Interviewer: The target is a bacterial lipoyl-binding domain-containing protein, possibly just one domain of it: MATEVLLPKLGFSMVEGELAEWLVADGATVEAGAPLFTMESDKSTNEIESPASGTLRILINAGETHPVGTVLGVIG

The starting binder is a nanobody: QVQLQESGGGLVQPGGSLRLSCAASGDISGINIVGWYRQAPGHQRELVAVKTKGGVEFYTESVKGRFTISRDNARKMVYLQMNSLKPEDTAVYYCNAKSYTYVYGRWEPEDYWGQGTQVTVSS

Computed backbone of the complex, before any changes:
Amino acid sequence: MATEVLLPKLGFSMVEGELAEWLVADGATVEAGAPLFTMESDKSTNEIESPASGTLRILINAGETHPVGTVLGVIG
Amino acid sequence: QVQLQESGGGLVQPGGSLRLSCAASGDISGINIVGWYRQAPGHQRELVAVKTKGGVEFYTESVKGRFTISRDNARKMVYLQMNSLKPEDTAVYYCNAKSYTYVYGRWEPEDYWGQGTQVTVSS
């Protein structure tokens, strides 16, 4: 089963965040709970953990701001 | 606002092929991600395939090499070509479109779903 990687809501009033950097290469294997990407929001940088184990497919490259809930990639 | 309507489902024997179509009521050229999901009775809906506006594709492992997602923006269509069908592909298939639009200083994220089309693979 494939798992969607979503841009998370980290704060109550947060509506968007910047996908700053992928920490895992496209096509690489990642374990659930391992660092997957960094996100910038409100002058904070957060390291976001992978929601699943499997192979990452990057759908959206780093460097831009997206709304909460954007599908950034898929693990499966 | 976009409305989606699937067609092309049906009963097919193992090894057969079907082409699912998804007609959109409006322009889809700006839609960020189109996709197909499926749900078998008693199971959660699962991702089958997605395609981004930029052409990046993902297929769940069980369908990789057998299914192909495509879209035709001029005709406002999304397709799923399904080859080498297996009984485990039996499900209701849903077309999905995701838009992440920034309008008047606010995000207007949209997640559009069709009503589904039944695919049954049985001898």

How does it sit?

Designer: All structures and binding effects here are computed, not measured, and numbering runs sequentially along each chain rather than by an antibody scheme. The binder's CDR2 loop gathers Val50, Thr52 and Val56 around target Leu59, while Glu57 and Phe58 meet target Arg57. Ile33 in CDR1 and Lys98 in CDR3 touch target Val71, and further along CDR3, Tyr100 and Trp107 lie against target Pro67. From the framework, Tyr37 hydrogen-bonds to target Glu4, and Leu47 rests on target Ala2 and Val74.

Interviewer: What happens on mutating the binder's tyrosine 100 to glutamate?

Designer: That is predicted to be severely damaging. The tyrosine lies against target Pro67 and Thr70 and hydrogen-bonds to the Val71 backbone. The variant has no reliable placement, so the starting design may depend on those contacts.

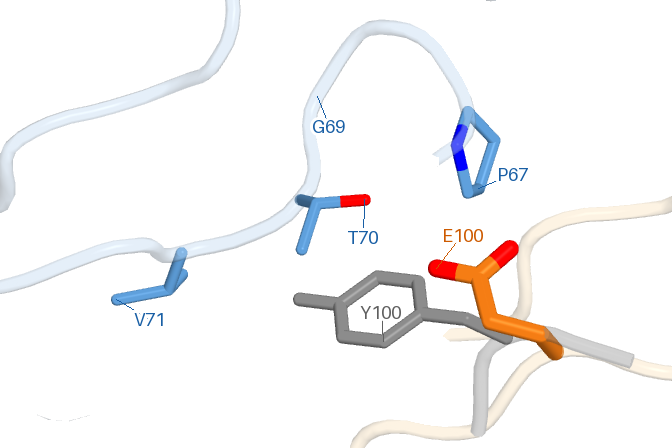
Tyrosine 100 to glutamate is overlaid on the parent pose, with the old side chain gray, the new one orange, and target Pro67, Thr70 and Val71 blue. Each close-up shows one of several predicted models, with close polar atoms joined by dashes; a bond that most other predictions lack is treated as absent in the text.

Interviewer: And arginine 106 to serine?

Designer: It too is predicted to be very damaging. This CDR3 arginine has no consistent target contact, yet the variant's pose becomes uncertain. The contacts don't explain it.

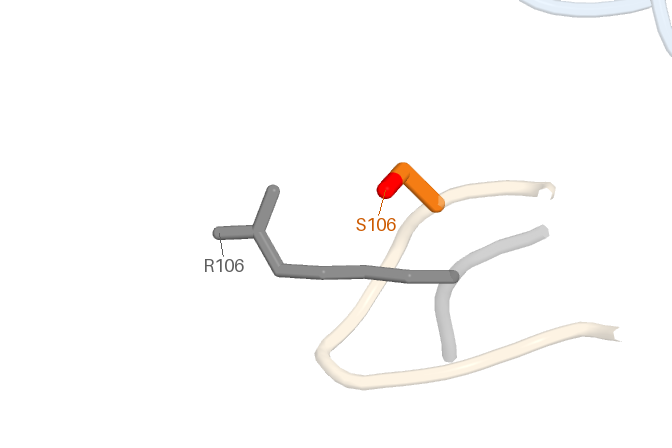
Arginine 106 to serine is shown, with no target residue near enough to draw.

Interviewer: What about phenylalanine 58 to glycine?

Designer: The prediction is strongly damaging. The ring covers target Ala2, Arg57 and Val74, and without it no dependable pose emerges. Glycine has no side chain, so it probably leaves that patch bare.

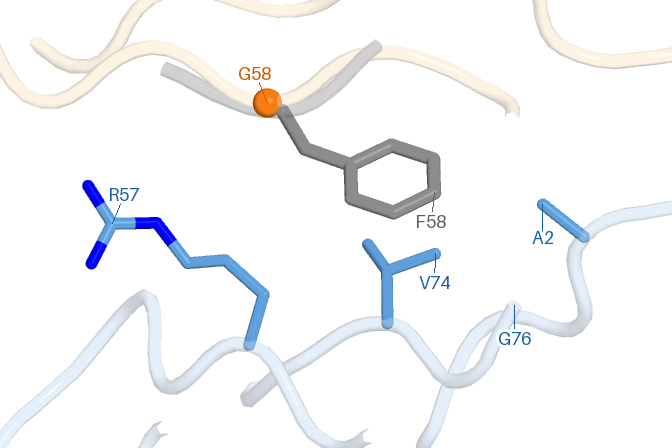
Phenylalanine 58 to glycine is overlaid on the parent pose beside target Ala2, Arg57 and Val74.

Interviewer: Lysine 98 to isoleucine?

Designer: Highly damaging, by the predictions. Lysine leans on target Val71, and the variant cannot be placed with confidence. A shorter, branched side chain may lack lysine's flexible reach.

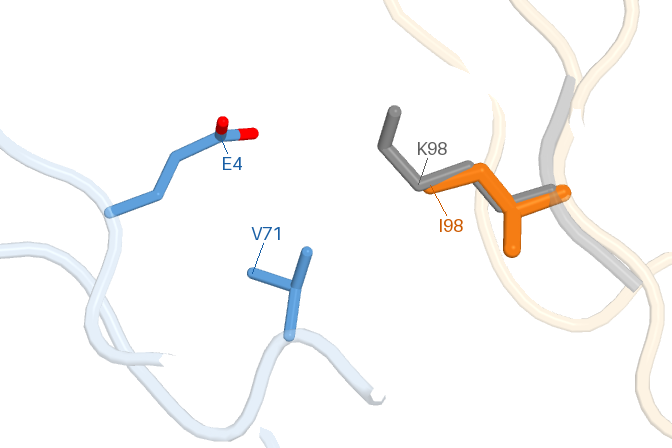
Lysine 98 to isoleucine appears on the parent pose near target Glu4 and Val71.

Interviewer: How does tyrosine 100 to phenylalanine fare?

Designer: It is predicted to be severely damaging, with no clear pose. Only the hydroxyl is removed, which suggests that the hydrogen bond to target Val71 matters here and that a ring alone is insufficient.

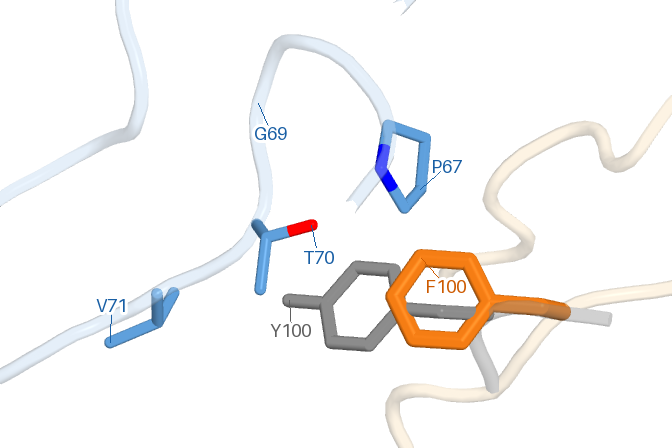
Tyrosine 100 to phenylalanine is superimposed on the parent pose by target Pro67, Thr70 and Val71.

Interviewer: What about isoleucine 33 to tyrosine together with proline 109 to leucine?

Designer: The pair is predicted to be advantageous, and this variant becomes the parent sequence. Tyr33 keeps isoleucine's contact with target Val71, reaches target Leu59 and hydrogen-bonds to target Glu4. A ring tipped with a hydroxyl plausibly suits a greasy patch bordered by an acid. In CDR3, Leu109 meets the target loop at Gly69, whereas proline had no lasting contact. Binder Val50 loses touch with target Leu59. Since the mutations arrive together, neither can take the credit alone.

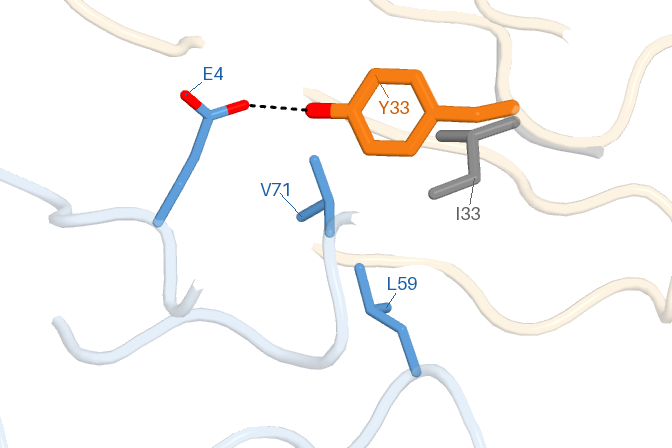
Isoleucine 33 to tyrosine is shown with target Glu4, Leu59 and Val71.

Interviewer: From that parent sequence, leucine 109 to glutamine?

Designer: That is predicted to be very damaging. Leucine rests against target Gly69, while the glutamine variant has no trustworthy pose. This spot may prefer a nonpolar side chain to an amide.

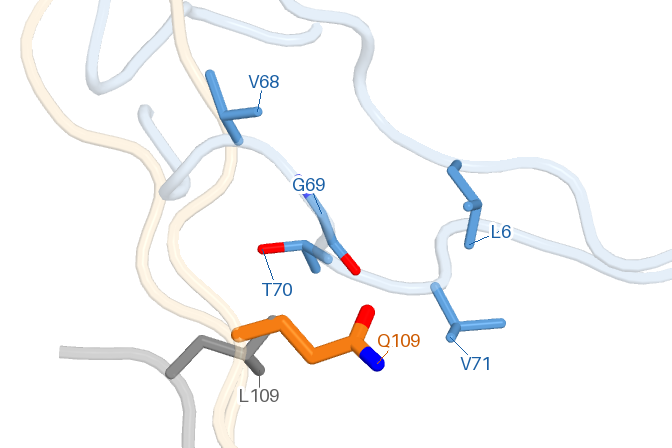
Leucine 109 to glutamine is overlaid on the parent pose near target Val68, Gly69 and Thr70.

Interviewer: Tyrosine 33 to lysine?

Designer: A strongly damaging mutation in the predictions, and the pose is unresolved. Lysine could in principle pair with target Glu4, but it is probably a poor substitute for the ring against target Leu59 and Val71.

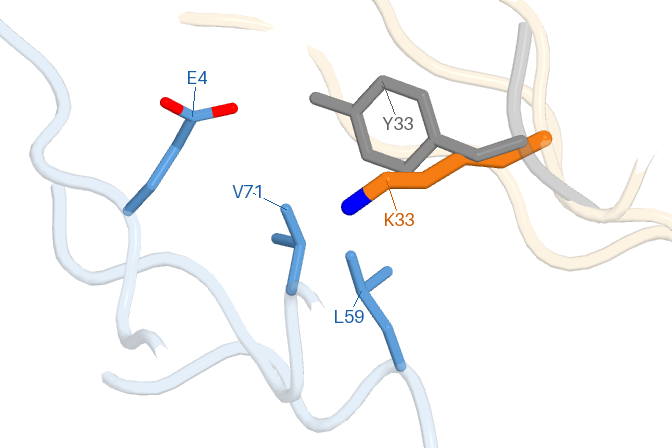
Tyrosine 33 to lysine appears on the parent pose with target Glu4, Leu59 and Val71.

Interviewer: And tyrosine 33 to leucine with tyrosine 100 to proline?

Designer: Together they are predicted to be severely damaging. Leu33 retains only target Val71, and Pro100 only target Pro67. Both tyrosines' hydrogen bonds disappear, as does the one from binder Trp107 to target Glu16. The thinner interface probably explains the loss, though the blame cannot be divided.

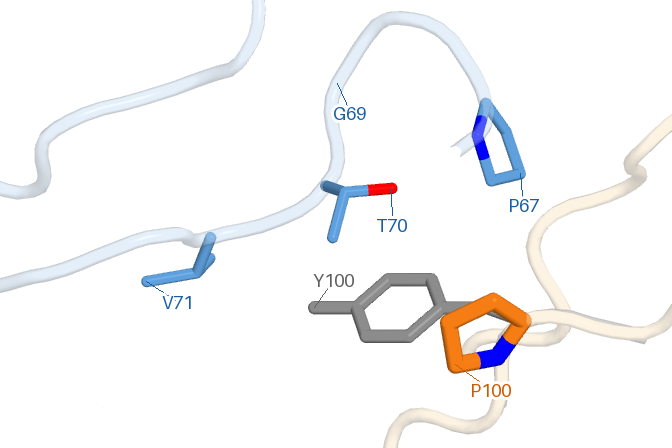
Tyrosine 100 to proline is shown with target Pro67, Gly69, Thr70 and Val71.

Interviewer: Threonine 52 to isoleucine with phenylalanine 58 to asparagine?

Designer: This variant comes out as highly damaging in the predictions, with no reliable placement. Asparagine may cover the patch around target Val74 poorly, or isoleucine may crowd target Leu59, where threonine fits.

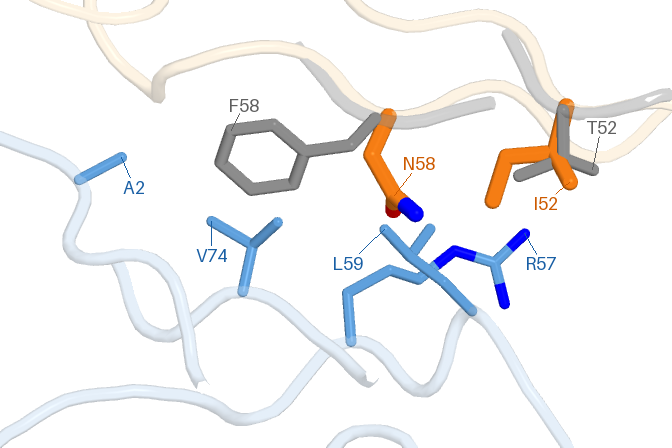
Phenylalanine 58 to asparagine and threonine 52 to isoleucine are overlaid on the parent pose by target Ala2, Arg57, Leu59 and Val74.

Interviewer: What of tyrosine 33 to glycine with glutamate 57 to aspartate?

Designer: The combination is predicted to be very damaging and leaves the pose uncertain. Glycine removes the side chain linking target Glu4, Leu59 and Val71. Aspartate shortens a residue that has a backbone hydrogen bond with target Arg57, but its own effect is unknown.

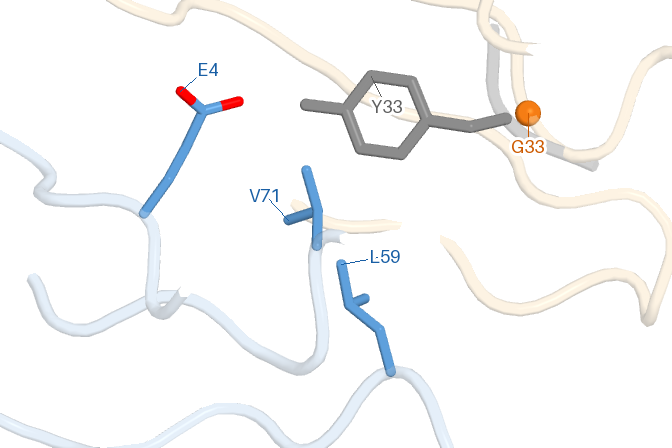
Tyrosine 33 to glycine is superimposed on the parent pose near target Glu4, Leu59 and Val71.

Interviewer: Threonine 52 to glycine?

Designer: That is expected to be severely damaging, and no convincing pose results. Glycine gives up the side chain touching target Leu59 and may also loosen CDR2.

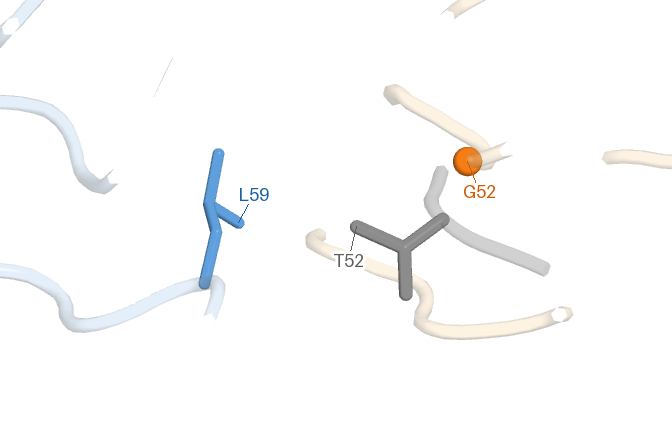
Threonine 52 to glycine is shown beside target Leu59.

Interviewer: Glutamate 57 to glycine?

Designer: It is predicted to be damaging, though less drastically. The backbone hydrogen bond with target Arg57 survives, so the contacts don't account for the loss. Added flexibility or the missing negative charge might.

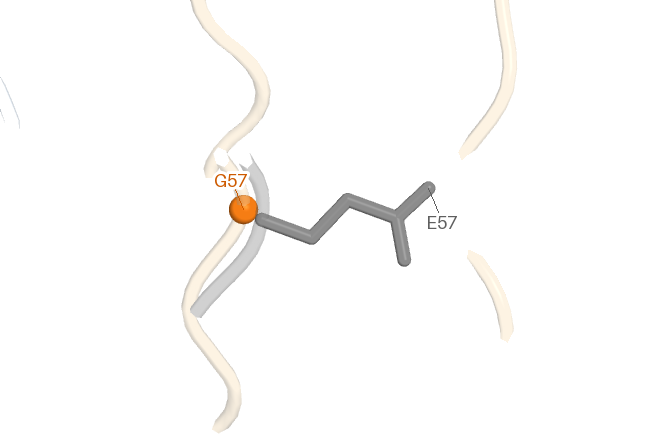
Glutamate 57 to glycine is shown, with no target residue close enough to include.

Interviewer: How about tyrosine 33 to tryptophan?

Designer: Strongly damaging is the prediction, with no settled pose. Tryptophan is aromatic too, but it lacks the hydroxyl for target Glu4 and may be too bulky beside target Leu59 and Val71.

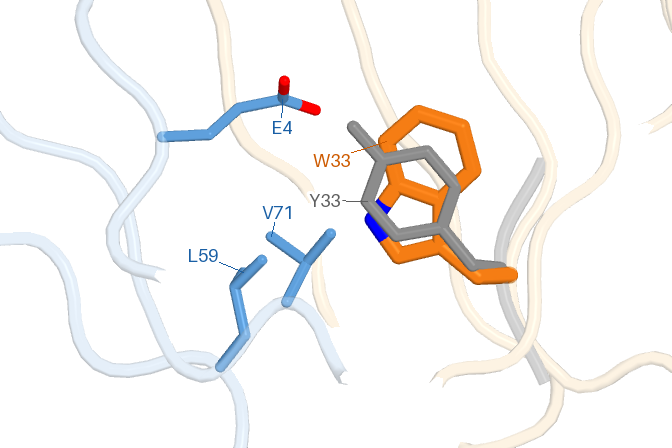
Tyrosine 33 to tryptophan is overlaid on the parent pose with target Glu4, Leu59 and Val71.

Interviewer: Tyrosine 100 to glycine?

Designer: This is predicted to be very damaging. The variant cannot be placed reliably, perhaps because no side chain remains to cover target Pro67 or offer a hydrogen bond.

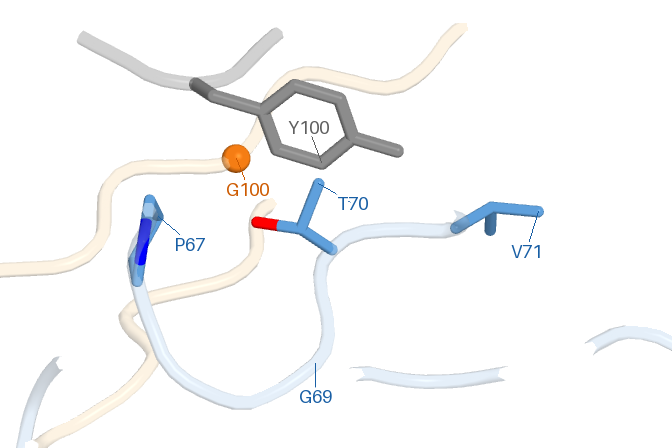
Tyrosine 100 to glycine appears on the parent pose near target Pro67, Thr70 and Val71.

Interviewer: Threonine 52 to leucine with valine 56 to tyrosine?

Designer: The predicted effect is severely damaging, and the pose is unclear. Both original residues nestle against target Leu59, so enlarging them together may overfill that space.

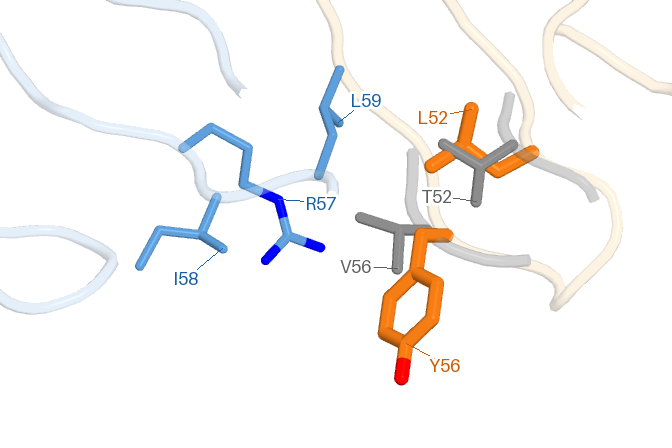
Valine 56 to tyrosine and threonine 52 to leucine are overlaid on the parent pose by target Arg57, Ile58 and Leu59.

Interviewer: And lysine 98 to leucine?

Designer: Like isoleucine there, it is predicted to be highly damaging, without a dependable pose. Hydrophobic contact with target Val71 seems insufficient. Lysine's charge may complement nearby target Glu4, although no direct bond is modelled.

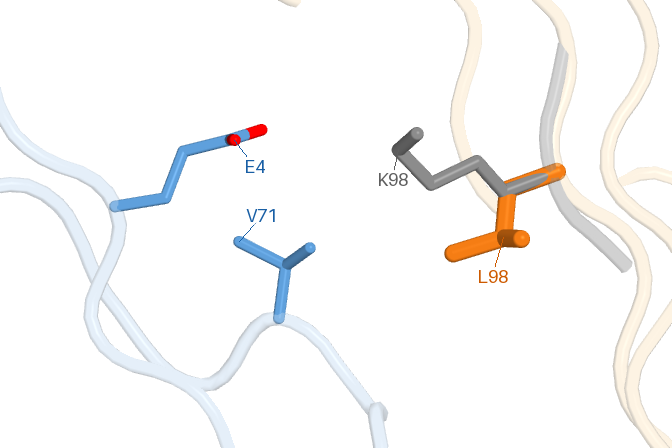
Lysine 98 to leucine is superimposed on the parent pose beside target Glu4 and Val71.

Interviewer: Valine 56 to tryptophan with tyrosine 100 to methionine?

Designer: That variant is predicted to be strongly damaging, and its placement is doubtful. Tryptophan may crowd target Leu59, while methionine cannot replace tyrosine's hydrogen bond to target Val71. Either could be responsible.

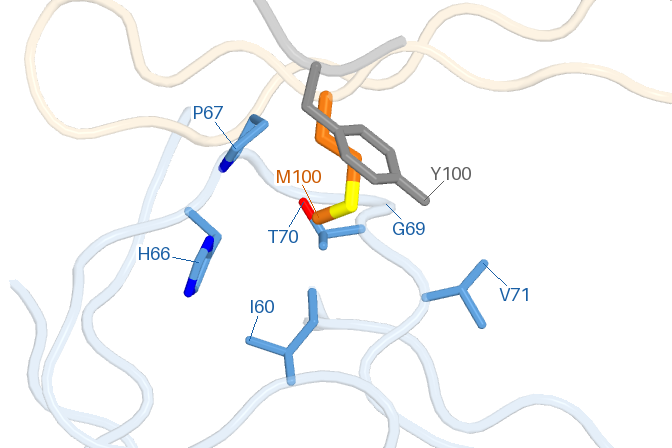
Tyrosine 100 to methionine appears on the parent pose near target His66, Pro67, Thr70 and Val71.

Interviewer: What does tyrosine 100 to glutamate do in the current parent sequence?

Designer: Here it is predicted to be advantageous, and it is carried forward. Glu100 gives up target Thr70 and Val71, keeps Pro67, and both touches and hydrogen-bonds to target His66, a natural partner for a carboxylate. Elsewhere, binder Val50 regains target Leu59 and binder Arg106 meets target Val15, while binder Glu46 leaves target Met1. Binder Trp107 trades its earlier hydrogen bond and packing with target Glu16 for a backbone hydrogen bond.

The same mutation is predicted to be severely damaging in the starting design. Perhaps Tyr33, Leu109 or both secure the target's Gly69 to Val71 loop well enough to free position 100 for another partner.

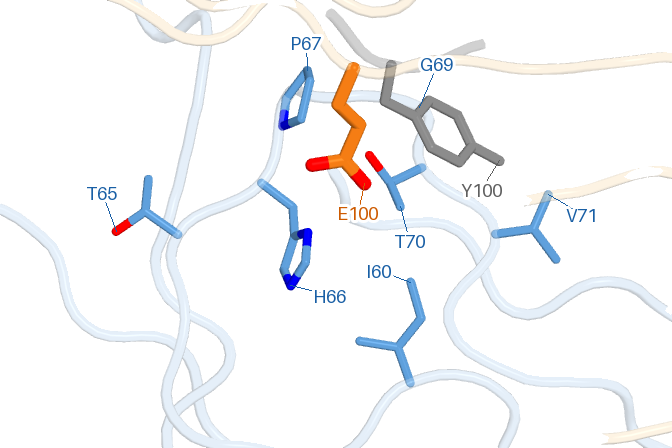
Tyrosine 100 to glutamate is shown with target His66, Pro67, Thr70 and Val71.

Interviewer: Which design is best overall?

Designer: The one combining isoleucine 33 to tyrosine, proline 109 to leucine and tyrosine 100 to glutamate. Together they are predicted to be highly advantageous over the start, with a confidently modelled interface.

Its sequence is: QVQLQESGGGLVQPGGSLRLSCAASGDISGINYVGWYRQAPGHQRELVAVKTKGGVEFYTESVKGRFTISRDNARKMVYLQMNSLKPEDTAVYYCNAKSETYVYGRWELEDYWGQGTQVTVSS

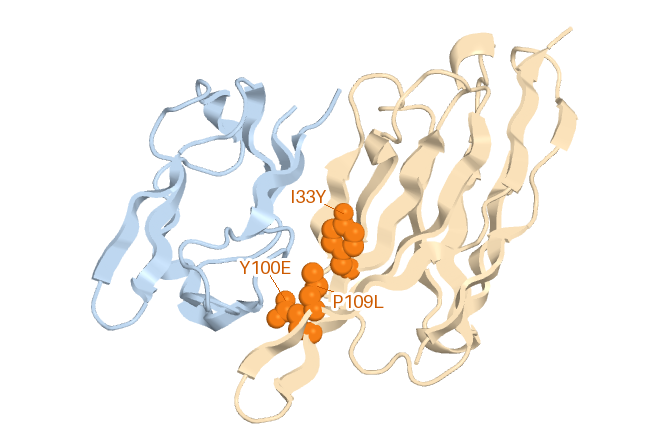
The whole final complex shows the target in pale blue, the binder in pale orange, and side chains that differ from the start as orange spheres.

Interviewer: So what does this target want from a binder?

Designer: The predictions favor close cover of target Leu59, Pro67, Val71 and Val74, with hydrogen bonds alongside. In the binder's CDR2, that means modestly sized Val50, Thr52 and Val56, glutamate at 57 and a ring at 58. Tyrosines at 33 and 37 serve target Glu4, lysine at 98 lies against target Val71, and Trp107 and a nonpolar Leu109 cover target Pro67. Position 100 seems to need both packing and a hydrogen bond, from tyrosine or, with Tyr33 and Leu109 present, preferably from glutamate.

They disfavor glycine at binder positions 52, 57, 58 and 100, lysine or tryptophan at 33, branched hydrophobic residues at 98, serine at 106 and glutamine at 109. Extra bulk at 52 or 56 also looks risky, though that rests only on paired mutations.